# Minibinder mutations against a GST N-terminal domain-containing protein

The target was a GST N-terminal domain-containing protein from Sar.

Target sequence: MARLFGSQQTRSPLVNWYCYEADIPLVMKDPQPSPHPFGQVPHMSDDGGVEIFESGAILLYLMDKYGGMNTPEERAKYTKWVVFANATLEEVCFGHKMSGAQIAAPGRTMDKLEVILSKSEYLVDNTFSVADVAVASYLNYVPVFFGAQNLGFV

Starting binder: DEEIARFVLLRILRRSPRPYVRPIADELEEIFERILEAGPGDDSAEAEFEFQVETRRFYERLMRRAPYR

Folding the sequences together gives this model.
Amino acid sequence: MARLFGSQQTRSPLVNWYCYEADIPLVMKDPQPSPHPFGQVPHMSDDGGVEIFESGAILLYLMDKYGGMNTPEERAKYTKWVVFANATLEEVCFGHKMSGAQIAAPGRTMDKLEVILSKSEYLVDNTFSVADVAVASYLNYVPVFFGAQNLGFV
Amino acid sequence: DEEIARFVLLRILRRSPRPYVRPIADELEEIFERILEAGPGDDSAEAEFEFQVETRRFYERLMRRAPYR
Repeated sequence: MARLFGSQQTRSPLVNWYCYEADIPLVMKDPQPSPHPFGQVPHMSDDGGVEIFESGAILLYLMDKYGGMNTPEERAKYTKWVVFANATLEEVCFGHKMSGAQIAAPGRTMDKLEVILSKSEYLVDNTFSVADVAVASYLNYVPVFFGAQNLGFV
Repeated sequence: DEEIARFVLLRILRRSPRPYVRPIADELEEIFERILEAGPGDDSAEAEFEFQVETRRFYERLMRRAPYR
């Protein structure tokens, strides 16, 4: 059974959200000690000797194990959004000293997301997916991390 | 600026098929409407804090749902 080492004030809850959406069984572990090679969270351990970190890599692992996608073409529809959230939204949300100003520059990223979602109900095809969770979770971290103190979960 | 990011977030949350997520999206939307209705120098700070609290509560609930084994 998948075991998630995580805490609320990290990127761990996006894994919990996807697991809830996809009915994936998950066991929570204390964030420390973490099996992560740099002592960080989130980190996932699973049966078969799986050890994996980076929130996006964990999502892609779960998508591969439970998502029923069997071809590179199917996987590509989702992988691009998960990596986009981890890399591009990470930079927009957190890269500039974790200031809200990076998110607040929506003319570059958020306006384009708005246009995309005005033309389609979901980011991929006609279903709520890992892509939607990944993107929305990074948007949700702005109010969690900026404008208020961390409340002791890390 | 942050308004657009929150609008995108709420649009995605409302589209979740899970019944637990929809009431959270409704609550956040009500708070967001109060943020939008507040002009400069008005009560937007209180509503902004409420938005932060509710998003944090959402994540806390998600993390507490997984049984520890």

Every structure and effect described here was computed rather than measured.

## Helix 3 and the loop after helix 1

Predicted binding held with R to A at binder position 65. Neither side chain on helix 3 made steady target contact, so the starting design remained the parent sequence.

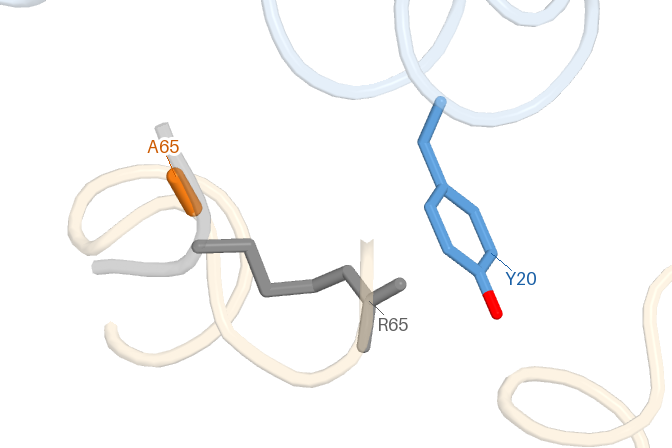
R to A at position 65 near target Y20, with the old side chain gray, the new one orange and target residues blue. Dashes in these pictures mark polar contacts in a single prediction; some don't hold up in repeat predictions, and the text doesn't count them.

Computationally, the binder carrying P to Y at position 17 bound less well than the parent sequence. The loop proline had rested against target F128, and the variant could not be placed confidently. Proline's compact, rigid ring may have suited this turn better.

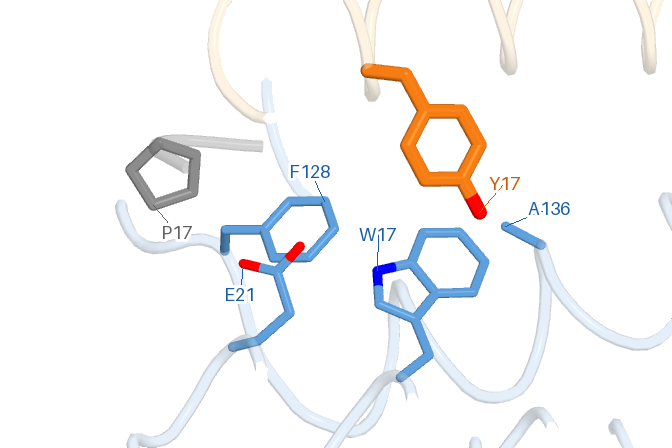
P to Y at position 17, overlaid on the parent pose by target W17, E21, F128 and A136.

With L to R at position 9, P to V at 17 and F to Y at 58, predicted affinity fell, and no reliable pose emerged. Binder L9 had packed against target A136, L139 and N140, and binder F58 against target W17. Burying a charge at position 9 could be costly, but the mutations were not separated.

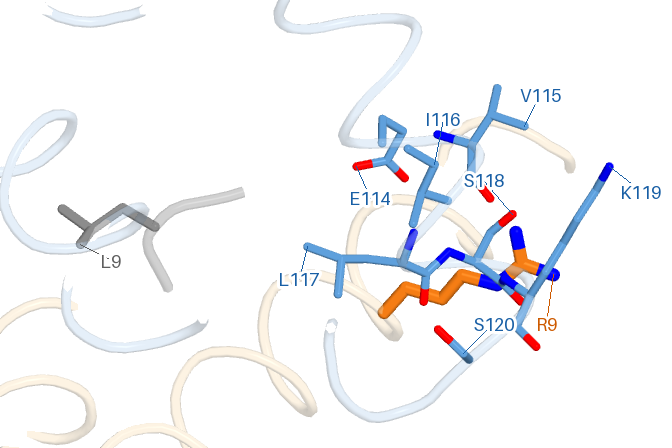
L to R at position 9, overlaid on the parent pose with target E114 through S120.

The sequence containing R to S at position 18, Q to D at 52 and P to A at 67 was predicted to bind more loosely, with an uncertain pose. Binder R18 had formed a salt bridge with target D23 and a hydrogen bond to the target's E21 backbone. Short, neutral serine cannot supply that salt bridge, though the other mutations may also have contributed.

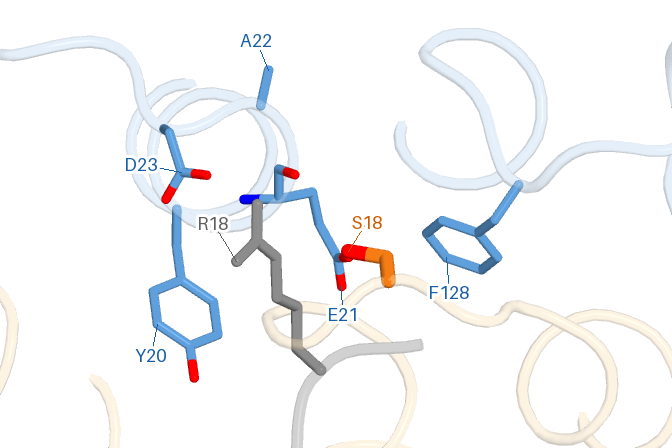
R to S at position 18, overlaid on the parent pose by target Y20, E21 and D23.

## Helices 1 and 3 around target N140

Predicted binding improved with Y to F at position 59, and this variant became the parent sequence. The helix 3 tyrosine had hydrogen-bonded to target N140 and the S137 backbone. Phenylalanine gave up those bonds but kept the packing against target P13, N140, Y141 and V144, while the backbone of binder T55 gained a bond to N140. Perhaps the hydroxyl's bonds had not repaid the cost of burying it.

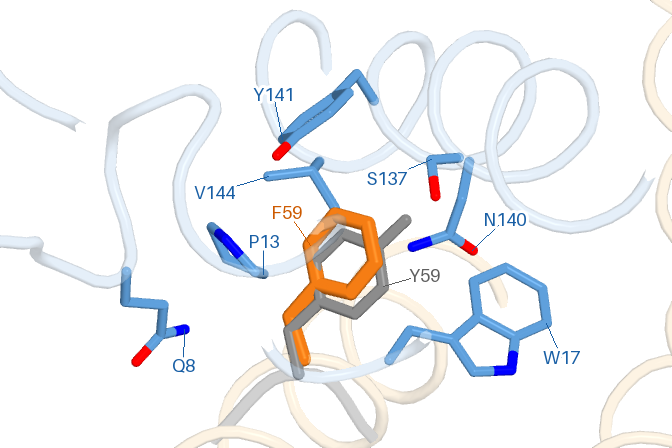
Y to F at position 59 among target P13, S137, N140, Y141 and V144.

Computationally, the binder carrying L to Y at position 9, R to N at 56 and F to Y at 58 bound far less well, without a dependable pose. Tyrosine may have crowded the leucine's site or put an unwelcome hydroxyl near target W17. Binder R56 had also bonded to target Q8 and V144, so no single cause stood out.

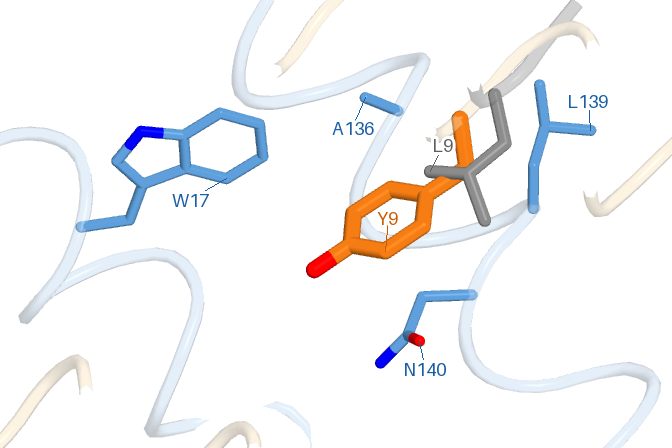
L to Y at position 9 by target W17, A136, L139 and N140.

With R to M at position 6, predicted affinity fell. The helix 1 arginine had no steady target partner, whereas methionine reached target F146. However, binder T55 lost contact with target P143, and binder R56 with target V144, suggesting that the new contact came at helix 3's expense.

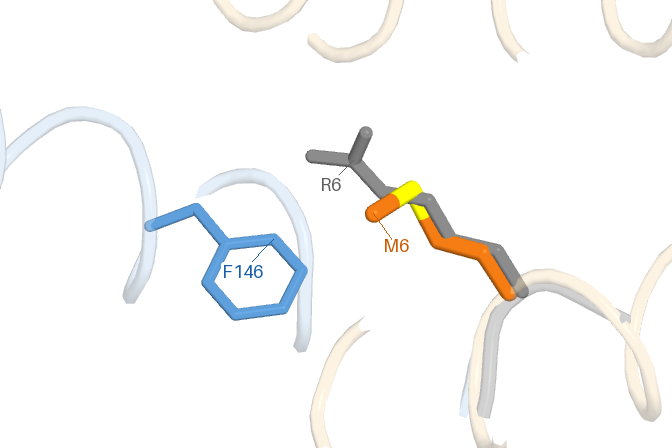
R to M at position 6 beside target F146.

The sequence containing T to S at position 55 was predicted to bind about as tightly as the parent sequence and was not kept. Serine still touched target P143 but traded packing against target N140 for an extra hydrogen bond to it, apparently an even exchange.

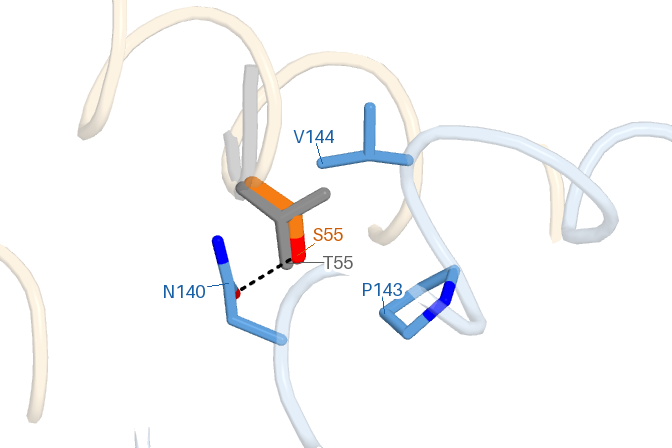
T to S at position 55 by target N140, P143 and V144.

Predicted binding held with E to N at position 2, leaving the parent sequence unchanged. At the tip of helix 1, glutamate had only grazed target V142, and asparagine merely brushed target L151 and V154.

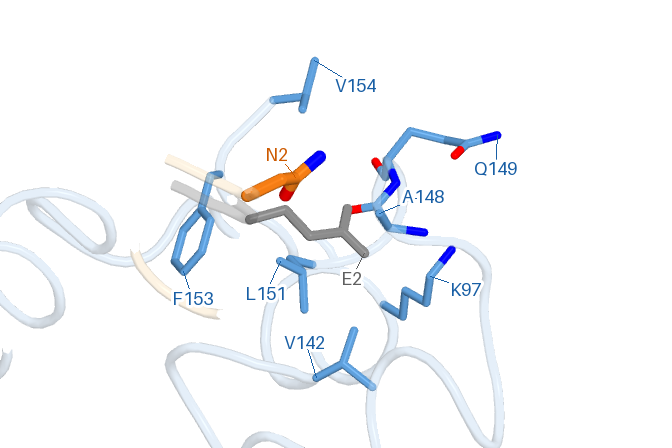
E to N at position 2 near target V142, L151 and V154.

Computationally, the binder carrying F to R at position 7, F to A at 49 and T to S at 55 bound more favorably, and all three were carried forward. Arginine replaced an aromatic contact with acidic target E114 by a salt bridge. Position 49 made no steady contact either way, and the serine alone had changed little. The charge pairing was therefore a plausible explanation, although it was never isolated.

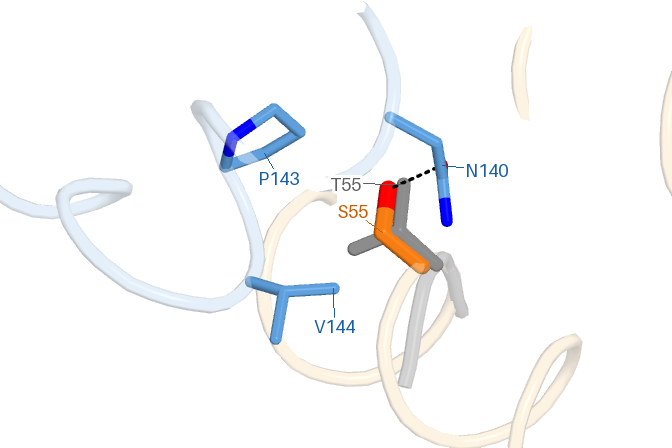
T to S at position 55, one of this variant's mutations, by target N140, P143 and V144.

With S to K at position 55, predicted affinity fell sharply, and the pose became uncertain. Serine and threonine had both fitted against target N140 and P143, so the long, charged lysine probably lacked room.

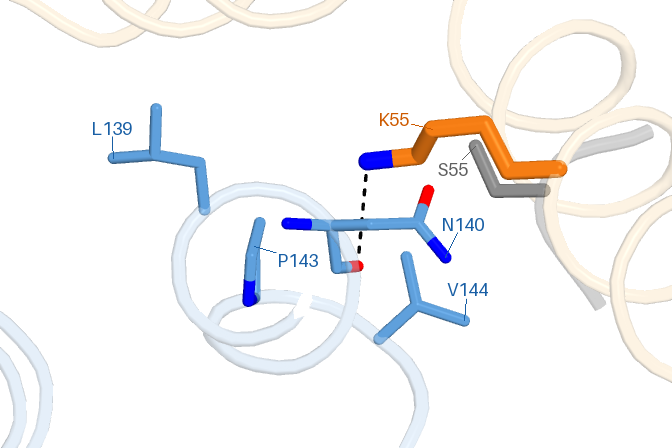
S to K at position 55 by target L139, N140, P143 and V144.

The sequence containing L to A at position 9, R to Q at 15 and L to F at 62 was predicted to bind far more loosely, with no trustworthy pose. Alanine could have left a cavity by target A136 and L139. Binder R15 had also lain against target E121 and Y122, and binder L62 against target W17 and Y20, so the cause remained unresolved.

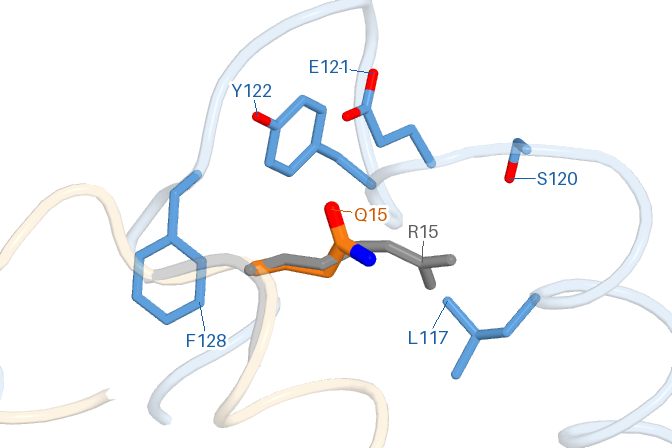
R to Q at position 15 by target L117, E121 and Y122.

Predicted binding worsened greatly with L to Q at position 9, R to N at 11 and Q to L at 52, and the binder could not be placed reliably. Glutamine made position 9 polar, and asparagine was perhaps too short to copy binder R11's bond to the target's L117 backbone. Leucine's side chain could not replace binder Q52's hydrogen bonds to the backbone of target P143 and V144. Any of these could have mattered.

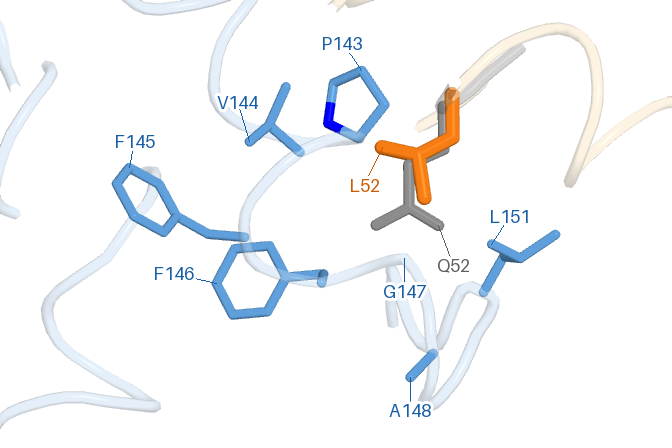
Q to L at position 52 by target P143, V144 and G147.

## Helix 3 and the tail

Computationally, the binder carrying A to N at position 66 bound comparably to the parent sequence and was not kept. The tail alanine had only skimmed target L26 and M28, and asparagine found no steady partner.

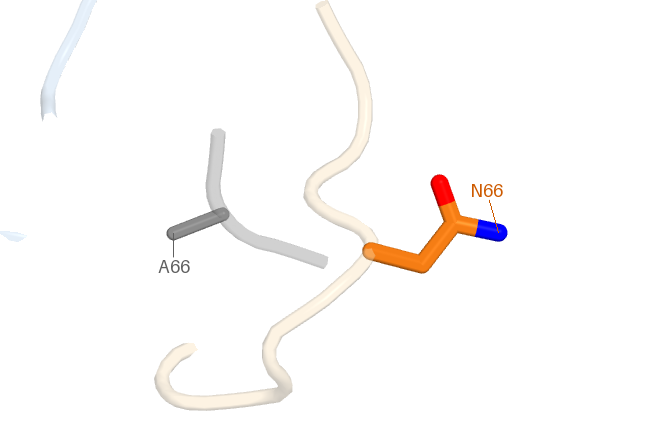
A to N at position 66, with the old binder overlaid on the new pose and no target residue close enough to draw.

With M to E at position 63, predicted affinity rose, making this the parent sequence. Methionine had packed against target S7, Q8, P13 and N16. Glutamate instead hydrogen-bonded to target Q8 and touched M28, and the backbone of binder F59 also gained a bond to Q8. This largely polar patch seemed to prefer a hydrogen-bonding partner.

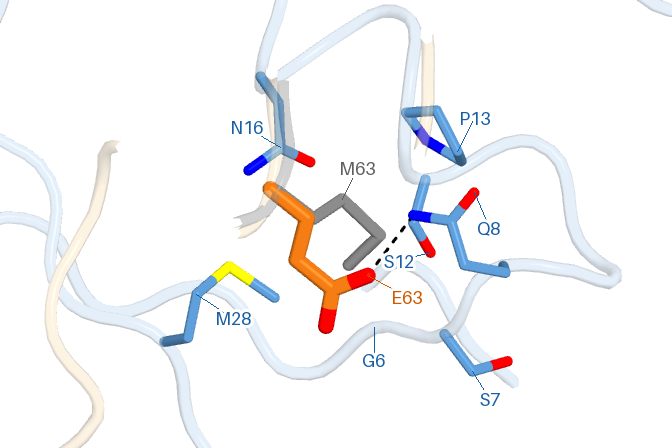
M to E at position 63 by target S7, Q8, P13, N16 and M28.

The sequence containing R to I at position 56 was predicted to bind with similar tightness and was not kept. Isoleucine preserved the packing against target V144 but lost the hydrogen bond to its backbone, suggesting that bond was dispensable.

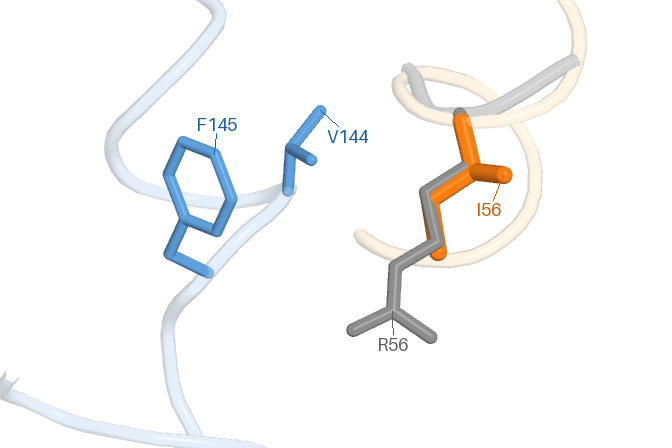
R to I at position 56 by target V144 and F145.

## Nonpolar contacts on helices 1 and 3

Predicted binding improved with A to M at position 5, which joined the parent sequence. Alanine had touched target M110 and F153. Methionine packed against target V92, C93, M110 and L139, and binder V8 gained contact with M110. The longer, flexible side chain probably filled hydrophobic space that alanine had left open.

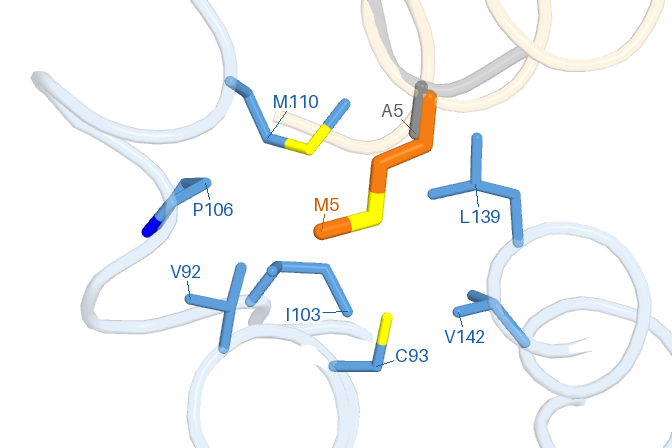
A to M at position 5 among target V92, C93, M110 and L139.

Computationally, the binder carrying F to L at position 58 bound far less well. Leucine still touched target W17, but binder P67 and R69 lost their backbone hydrogen bonds to target M28, and binder Y68 lost contact with target K29. The aromatic ring may have positioned helix 3 and the tail, though the local contacts did not explain so large a drop.

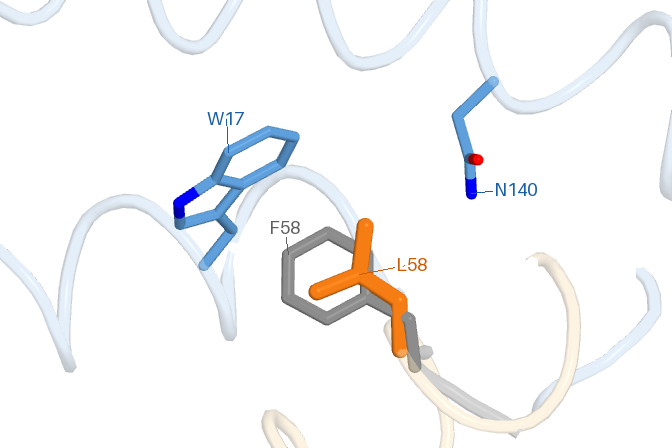
F to L at position 58 by target W17 and N140.

## What this target wants from a binder

The best design was the variant that added M5, and it also carried R7, A49, S55, F59 and E63. Its modelled interface was confident, and its predicted binding was far better than the starting design's.

Final binder: DEEIMRRVLLRILRRSPRPYVRPIADELEEIFERILEAGPGDDSAEAEAEFQVESRRFFERLERRAPYR

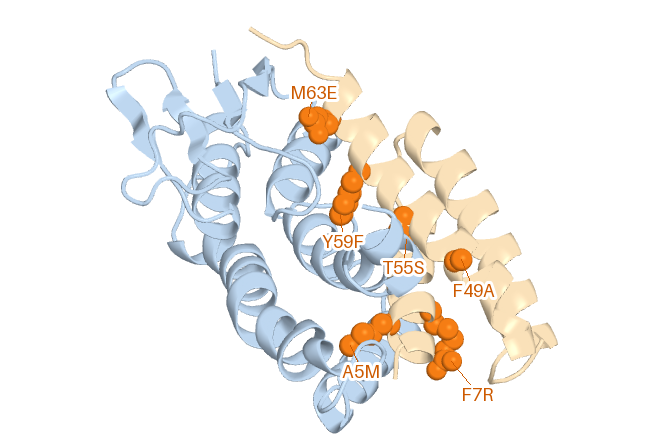
The final complex, with the target pale blue, the binder pale orange and side chains that differ from the start as orange spheres.

The predictions favored a nonpolar face on helix 1, with binder M5, V8, L9 and I12 covering the target around M110, A136 and L139. Every variant replacing L9 fared worse, although each carried other mutations. Around that face, the favored design paired binder R7, R15 and R18 with target E114, E121 and D23, and kept P17 against target F128.

On helix 3, the predictions favored serine or threonine at 55 beside target N140, phenylalanine at 58 against target W17, phenylalanine at 59 by target P13 and Y141, and glutamate at 63 for target Q8. Binder positions 2, 56, 65 and 66 tolerated the substitutions tried. The mutations to avoid, by these predictions, were methionine at 6, tyrosine at 17, lysine at 55 and leucine at 58.